Reshaping a Nanobody Against a Cyanobacterial Acyl Carrier Protein

A methionine, with its long, flexible, nonpolar side chain, sits in a helical stretch of this site on an acyl carrier protein from Cyanophyceae. The binder is a nanobody, and residues are numbered sequentially along each chain rather than by an antibody scheme.

Target sequence: MSNQPLTTLEKSTITSEIVSLILANVRDIAEEQDIEISDNLDENTPLFGKHGLFDSLGLVSLVVAVEEAIADKYGVTVSLADEKAMSQKHSPYRNISSLAEYASSLIPTET

Starting nanobody: QVQLQESGGGLVQAGGSLRLSCAASGNIDDLVTIGWYRQAPGKEREFVAAIVLLSTLLYADSVKGRFTISRDNAKNTVYLQMNSLKPEDTAVYYCASFGPEYWGQGTQVTVSS

In silico complex, binder last:
């Protein structure tokens, strides 16, 4: 078993779960918008920009879908477009991993 | 590649108003965020206001009710209307975007008491 503290393990698990939520929603939105998706889709795939999967409207759709999925799974309402996101040193919207890490930071790990 | 250019800074008395402009060389709808940050001498740069995901308006608590961010897509320009200015608002104001990340050169705003 890992030597990680319990809180660190819980965050790692939540982050992995959110990566999976984001990947599923990326596939759904890409299908709806007739965007071709590489078989190599993973957490490092850029979401927006020159080499990203989505234009601005696609990214908006993804963020809304992920917020809804987080509410359904964890029972919490979060905004991925809040002041904390705007104060990050690097954009949380860069790729799936960065979005998942930011979203995970908004989910409480204790009551 | 997008370039951001601020204008409209200057010296104003407390209680006064200024309007900052940020002209973009590319379509601002291609940016996940566009907005304003400020940095006072010897302080960390702080968030002021932004348009996020094309339509969500966010403001720092210190400026809510006094500052208004808006855009004019025909001019490809974002504005920061600053009312009821205080000496604490004195800073270099930067126009910035994320997704992708670009920064302007900054415009000085000085509010005298």
């Amino acid at each position: 078993m890992s030597n990680q503290p319990l809180t660190t393990l819980e965050k790692s698990t939540i982050t992995s779960e959110i990566v999976s939520l984001i990947l599923a929603n990326v596939r759904d939105i890409a299908e709806e918008q007739d965007i071709e998706i590489s078989d190599n889709l993973d957490e490092n795939t850029p979401l927006f920009g020159k080499h990203g999967l989505f234009d601005s409207l696609g990214l908006v759709s993804l963020v809304v879908a992920v917020e809804e999925a987080i509410a359904d799974k964890y029972g919490v309402t979060v905004s991925l477009a809040d002041e904390k996101a705007m104060s990050q040193k690097h954009s949380p919207y860069r790729n799936i991993s960065s979005l998942a890490e930011y979203a995970s930071s908004l989910i409480p790990t204790e009551t | 590649q997008v370039q951001l250019q601020e204008s409209g800074g200057g010296l104003v008395q407390a209680g006064g108003s200024l309007r900052l402009s940020c002209a973009a060389s590319g379509n601002i709808d291609d940016l996940v965020t566009i907005g304003w940050y400020r940095q006072a001498p010897g302080k960390e740069r702080e968030f002021v206001a932004a348009i996020v995901l094309l339509s969500t308006l966010l403001y720092a608590d210190s400026v809510k009710g006094r500052f208004t961010i808006s855009r004019d897509n025909a001019k490809n320009t974002v504005y920061l209307q600053m009312n009821s200015l205080k000496p604490e608002d004195t800073a270099v104001y930067y126009c910035a975007s994320f997704g992708p990340e670009y920064w302007g050169q900054g415009t000085q705003v000085t509010v005298s008491s």

That methionine, target Met86, initially meets nanobody Thr33, Tyr37, Phe47 and Val52. Each candidate is built from the working design, the best so far, and compared with it. Edited residues always belong to the nanobody. All structures and outcomes here come from computation, and none has been measured.

1. Thr56→Ser/Gly99→Ala changes two light contacts: Thr56 in CDR2 grazes target Ala81, and Gly99 in CDR3 grazes target Phe48. Predicted binding is improved, and this becomes the working design. Ser56 has no steady partner, while Ala99 packs against target Phe48 and Tyr93, and neighboring Phe98 gains target Met86 and Ser91. The new methyl group plausibly fills a gap beside the aromatic rings, though neither edit is tested alone.

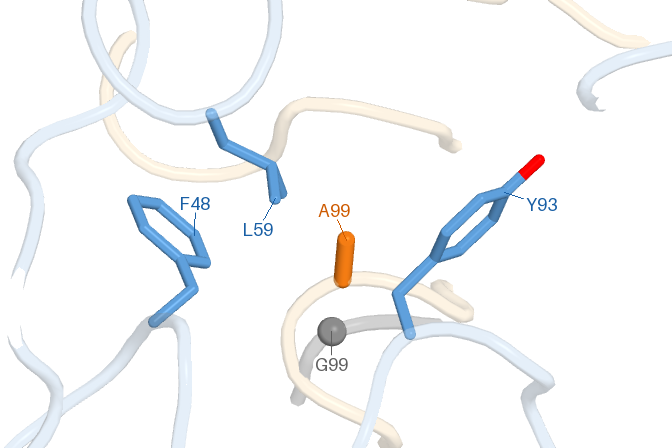
Gly99→Ala beside target Phe48, Leu59 and Tyr93, with the old side chain in gray, the new one in orange and target residues in blue. These views use one predicted model apiece and draw its polar contacts as dashes; the discussion ignores those that don't recur across predictions.

2. Val52→Tyr replaces a CDR2 side chain resting on target Ala81 and Met86. The candidate ranks far worse. No reliable binding arrangement emerges, perhaps because the ring cannot fit where valine sits.

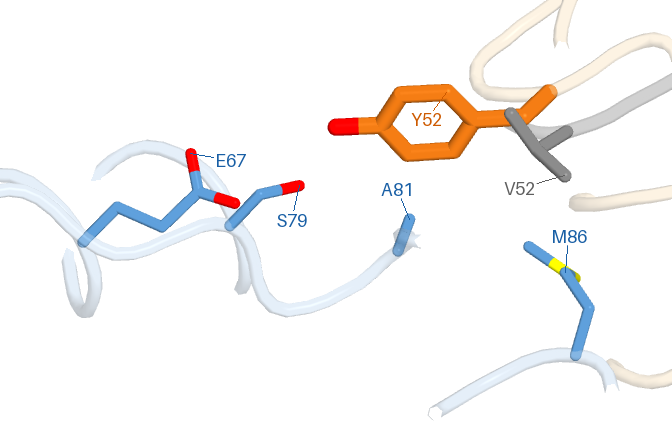
Val52→Tyr with target Glu67, Ser79, Ala81 and Met86.

3. Val32→Ile/Ala99→Gly alters a CDR1 residue touching target Phe48, Ser56 and Leu59, and removes the methyl against target Phe48 and Tyr93. Predicted binding is sharply reduced. Ile32 trades target Ser56 for Tyr93, Gly99 only skims Phe48, and nanobody Phe98 loses target Met86 and Pro92. Looser CDR3 packing is a likely cause, but isoleucine may contribute.

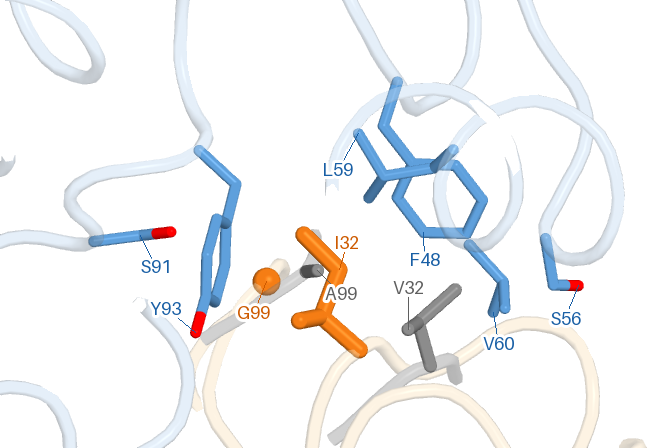
Val32→Ile/Ala99→Gly near target Phe48, Ser56, Leu59 and Tyr93.

4. Leu53→Ile/Tyr59→Phe edits CDR2, where Leu53 lies against target Val60, Val63 and Ala81, and Tyr59 brushes target Glu83. The result is a poorer predicted binder. Phe59 remains marginal, while Ile53 loses target Val63. Branching closer to the backbone may limit its reach across this nonpolar patch.

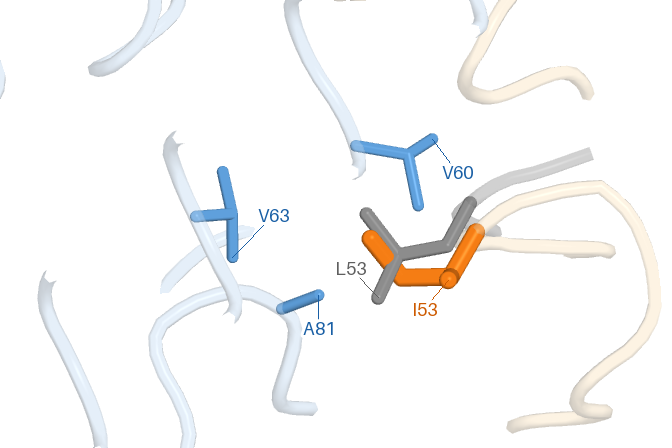
Leu53→Ile with target Val60, Val63 and Ala81.

5. Pro100→Ala replaces a CDR3 proline that packs on target Phe48. The candidate is expected to be a much stronger binder and becomes the working design. Ala100 only grazes target Phe48 and Gly49, but nanobody Asp29 gains a hydrogen bond to the backbone of target Ser56, while also approaching the like-charged Asp55. The local contacts do not explain the gain; removing proline's backbone constraint may let the nanobody settle better.

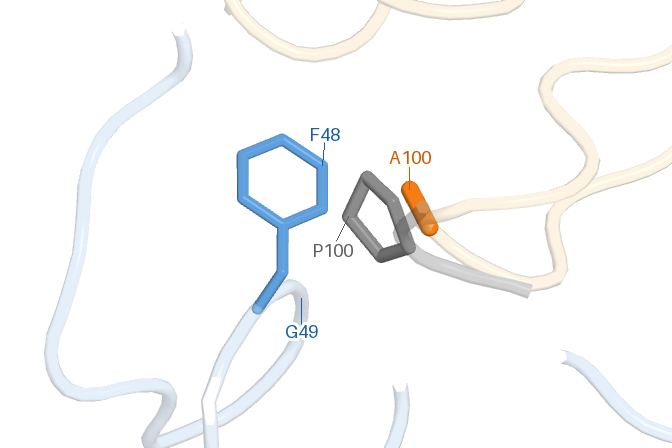
Pro100→Ala beside target Phe48 and Gly49.

6. Val32→Leu/Thr33→Glu changes CDR1, where Val32 touches target Phe48 and Ser56, and Thr33 touches target Met86. The pair is predicted to destabilize the complex greatly. Leu32 contacts target Phe48, Leu59 and Tyr93, and Glu33 stays on Met86, but nanobody Asp29 loses its backbone hydrogen bond to target Ser56. Leucine may displace the loop, or glutamate's charge may suit the methionine poorly.

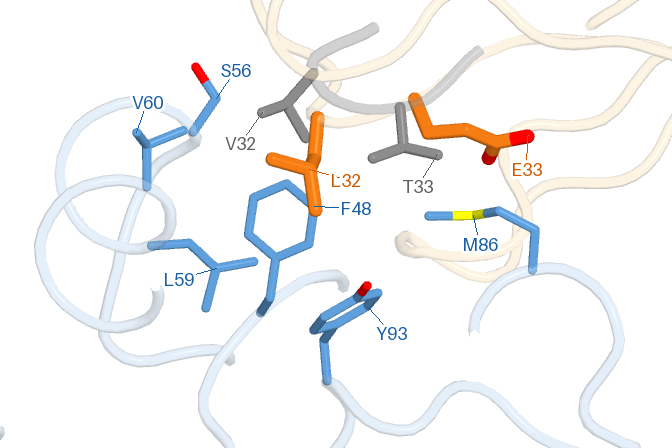
Val32→Leu/Thr33→Glu near target Phe48, Leu59, Met86 and Tyr93.

7. Leu53→Val/Phe98→Asp shortens the residue on target Val60, Val63 and Ala81, and replaces the CDR3 ring spanning target Met86, Gln88, His90, Ser91 and Pro92. This candidate ranks far worse. The nanobody shifts position, Val53 touches target Ser56 and Val60, and Asp98 barely reaches Ser91. Both edits remove nonpolar surface, which probably weakens the packing.

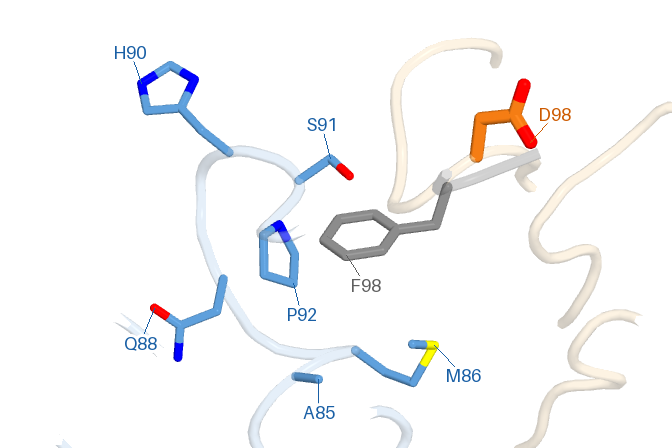
Phe98→Asp with target Met86, Gln88, His90, Ser91 and Pro92.

8. Ala99→Met lengthens the side chain against target Phe48 and Tyr93. Predicted binding is greatly reduced. Met99 keeps both partners and adds target Leu59, yet nanobody Tyr37 stops packing on target Met86, and Phe98 leaves target Gln88 and His90. The extra bulk seems to disturb its neighbors, so an added contact need not be a net gain.

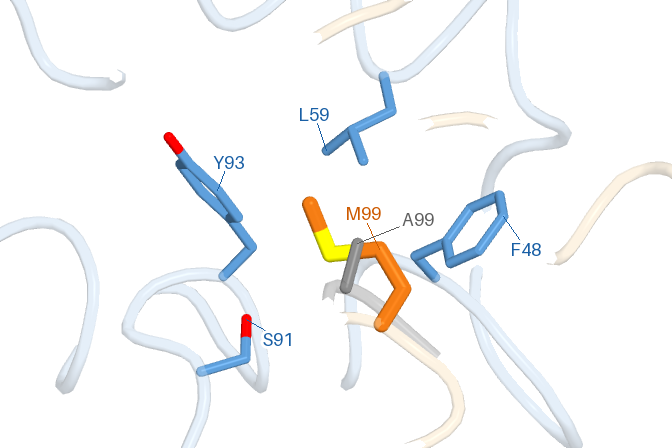
Ala99→Met among target Phe48, Leu59, Ser91 and Tyr93.

9. Ala99→Arg puts a long, charged residue in place of the same methyl on target Phe48 and Tyr93. The result is a far poorer predicted binder. The complex cannot be modelled with confidence; together with the methionine result, this suggests little spare room here.

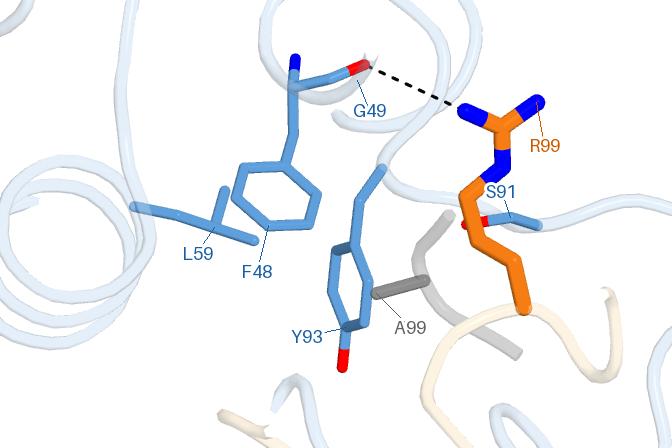
Ala99→Arg near target Phe48, Leu59 and Tyr93.

10. Val52→Arg/Leu53→Val changes the CDR2 pair covering target Ala81 and Met86, and Val60, Val63 and Ala81, respectively. It ranks far worse. No dependable arrangement is found. Arginine may crowd a nonpolar spot, while valine offers less packing surface than leucine.

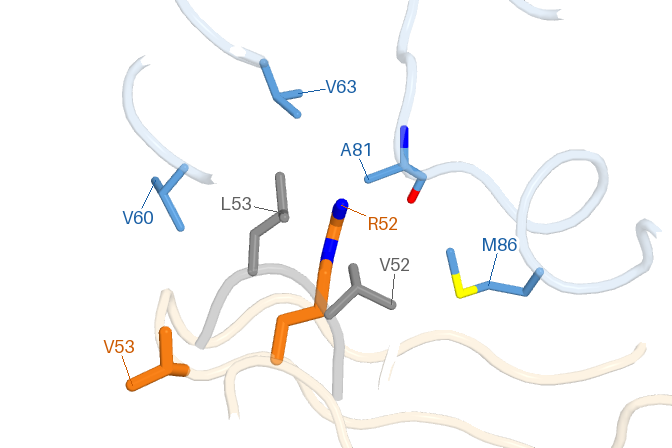
Val52→Arg/Leu53→Val laid onto the earlier design's pose, with target Val60, Val63, Ala81 and Met86.

11. Val52→Ile/Glu101→Ser enlarges the residue on target Ala81 and Met86 and replaces a CDR3 glutamate that hydrogen-bonds to the backbone of target Ser91 and forms a salt bridge with Arg94. A much weaker binder is expected. Ile52 keeps valine's partners, but Ser101 makes neither polar interaction. That loss is a likely cause, although crowding by isoleucine cannot be excluded.

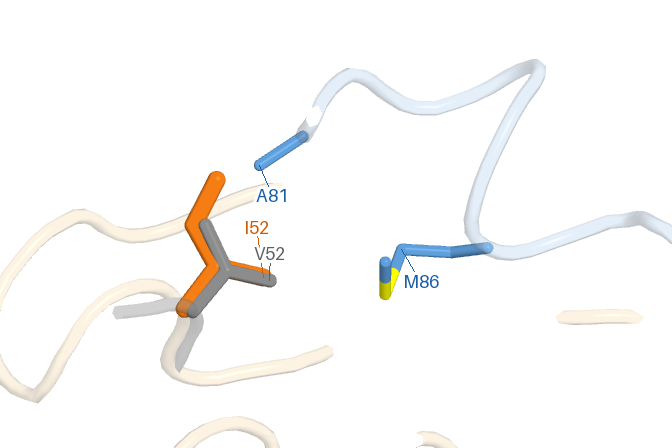
Val52→Ile against target Ala81 and Met86.

12. Val32→Ser/Phe98→Val shrinks the residue on target Phe48 and Ser56 and the ring lying across target Met86 and the following loop. Predicted binding falls steeply. Ser32 retains only target Ser56, and Val98 only Met86. Valine is nonpolar but apparently too short to replace the ring, though serine may share the blame.

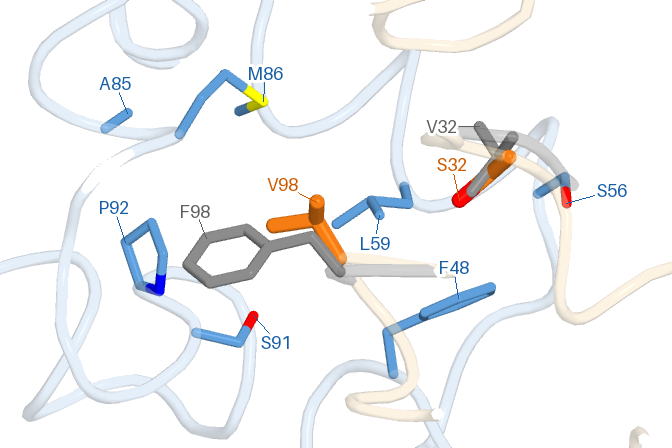
Val32→Ser/Phe98→Val near target Phe48, Ser56, Met86, Ser91 and Pro92.

13. Thr33→Ile makes a contact with target Met86 fully nonpolar. Predicted binding is essentially unchanged, and the edit is not kept. Ile33 adds target Tyr93, while nanobody Phe98 exchanges target Gln88 and His90 for Ala85 and Tyr93, and Leu53 loses target Val63. Gains and losses may cancel.

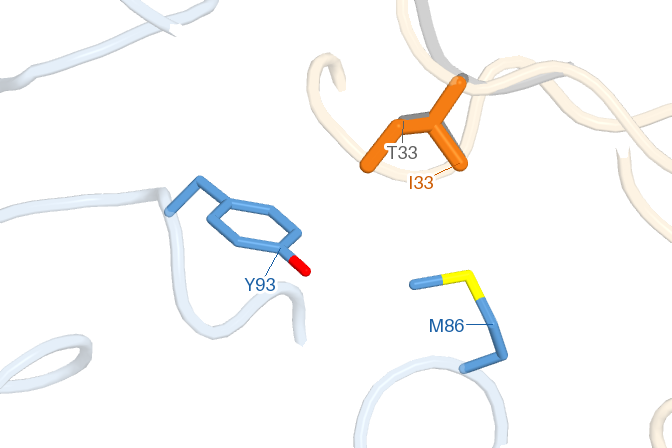
Thr33→Ile with target Met86 and Tyr93.

14. Leu58→Val trims a CDR2 residue packed against target Asp82. The candidate ranks about the same, so the working design stands. Val58 touches target Glu83 instead, suggesting that either nonpolar side chain can rest along this acidic stretch.

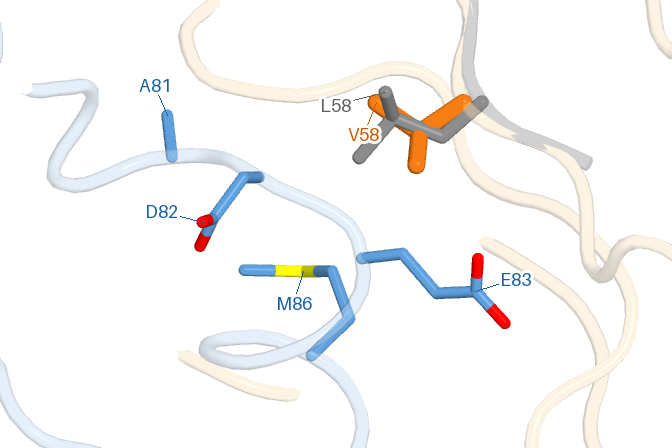
Leu58→Val beside target Ala81, Asp82, Glu83 and Met86.

15. Thr33→Ile/Leu53→Phe revisits the threonine on target Met86 and enlarges the leucine on target Val60, Val63 and Ala81. The pair is predicted to stabilize the complex and enters the working design. Ile33 again reaches target Tyr93, Phe53 keeps all of leucine's partners, and framework Arg45 gains a hydrogen bond to the backbone of target Lys89. Since Ile33 alone is neutral, the gain probably comes from the ring covering the patch more fully, by itself or in concert with Ile33.

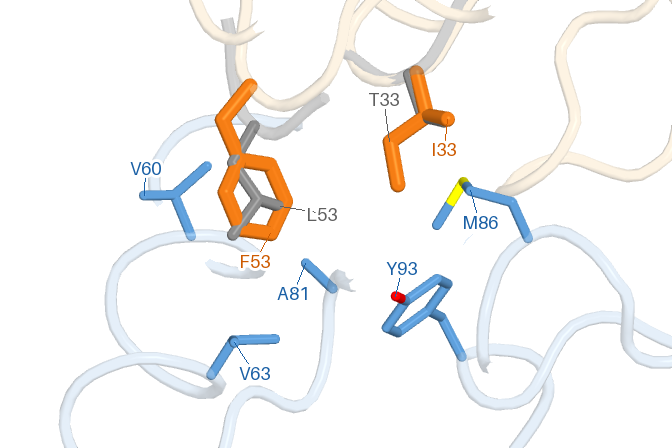
Thr33→Ile/Leu53→Phe with target Val60, Val63, Ala81, Met86 and Tyr93.

16. Ala100→Ile/Tyr102→Lys edits CDR3, where Ala100 now rests on target Phe48 and Tyr102 skims target Lys50. Predicted binding holds level, and neither edit is carried forward. Ile100 stays on target Phe48, and Lys102 finds no steady partner. Nanobody Glu101 gains target His90 but loses its salt bridge, and Arg45 loses its hydrogen bond, so those links may be dispensable or compensated.

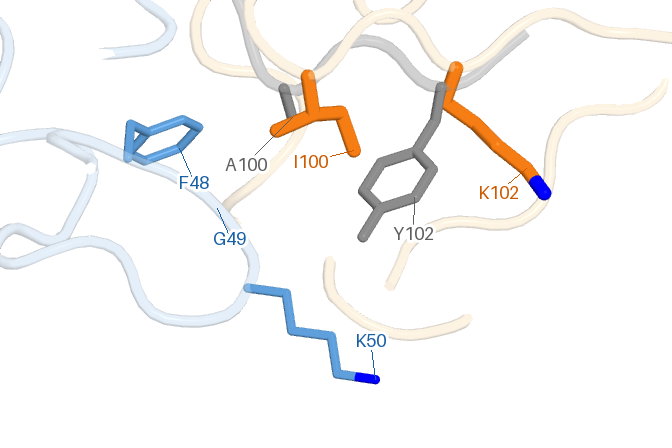
Ala100→Ile/Tyr102→Lys near target Phe48, Gly49 and Lys50.

17. Val52→Thr/Leu58→Lys puts polar groups in place of the side chains on target Met86 and Asp82, respectively. The candidate is a much poorer predicted binder. Thr52 only grazes target Ala81, Lys58 forms no salt bridge with the nearby acids, and nanobody Tyr37 stops packing on target Met86. Losing nonpolar cover around the methionine may be the main cost, though the edits are not separated.

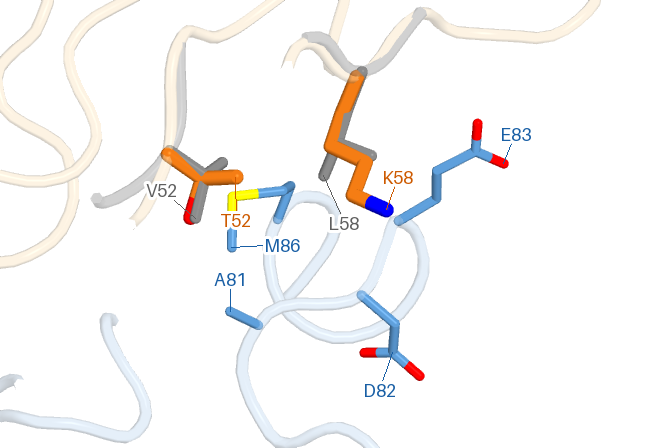
Val52→Thr/Leu58→Lys with target Ala81, Asp82, Glu83 and Met86.

The best design overall is candidate 15, which carries Thr33→Ile/Leu53→Phe/Thr56→Ser/Gly99→Ala/Pro100→Ala. It ranks far better than the starting nanobody, and its interface is predicted with confidence.

Final nanobody: QVQLQESGGGLVQAGGSLRLSCAASGNIDDLVIIGWYRQAPGKEREFVAAIVFLSSLLYADSVKGRFTISRDNAKNTVYLQMNSLKPEDTAVYYCASFAAEYWGQGTQVTVSS

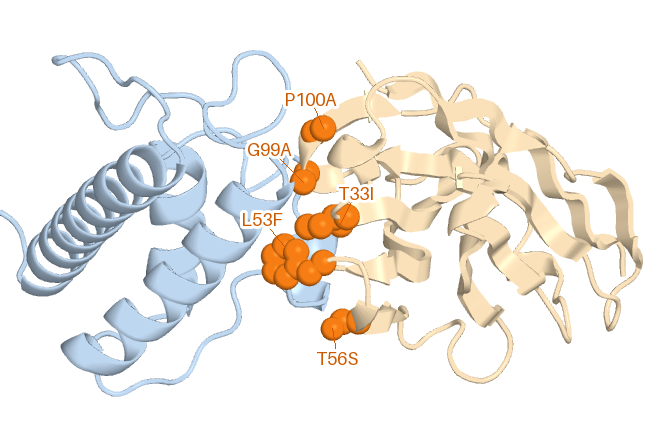
The final complex, with the target in pale blue, the nanobody in pale orange and side chains that differ from the start as orange spheres.

The predictions favor a close-fitting nonpolar surround for target Met86, supplied by nanobody Ile33, Tyr37, Phe47, Val52 and Phe98. Every candidate that replaces Val52 or Phe98 fares much worse, although most carry a second edit. The patch of target Val60, Val63 and Ala81 appears to suit phenylalanine at nanobody position 53 better than isoleucine or valine. Near target Phe48, the preferred nanobody residues are compact: valine at 32, alanine at 99, and alanine rather than proline at 100, where isoleucine also seems tolerated.

Polar contacts complete the modelled interface: nanobody Asp29 hydrogen-bonds to target Ser56, Tyr37 to the backbone of target Met86, and Glu101 to the backbone of target Ser91 while pairing with Arg94. The predictions argue against long side chains at nanobody position 99, bulky or polar ones at 52, small replacements for Phe98, and charges placed against the target's nonpolar surface.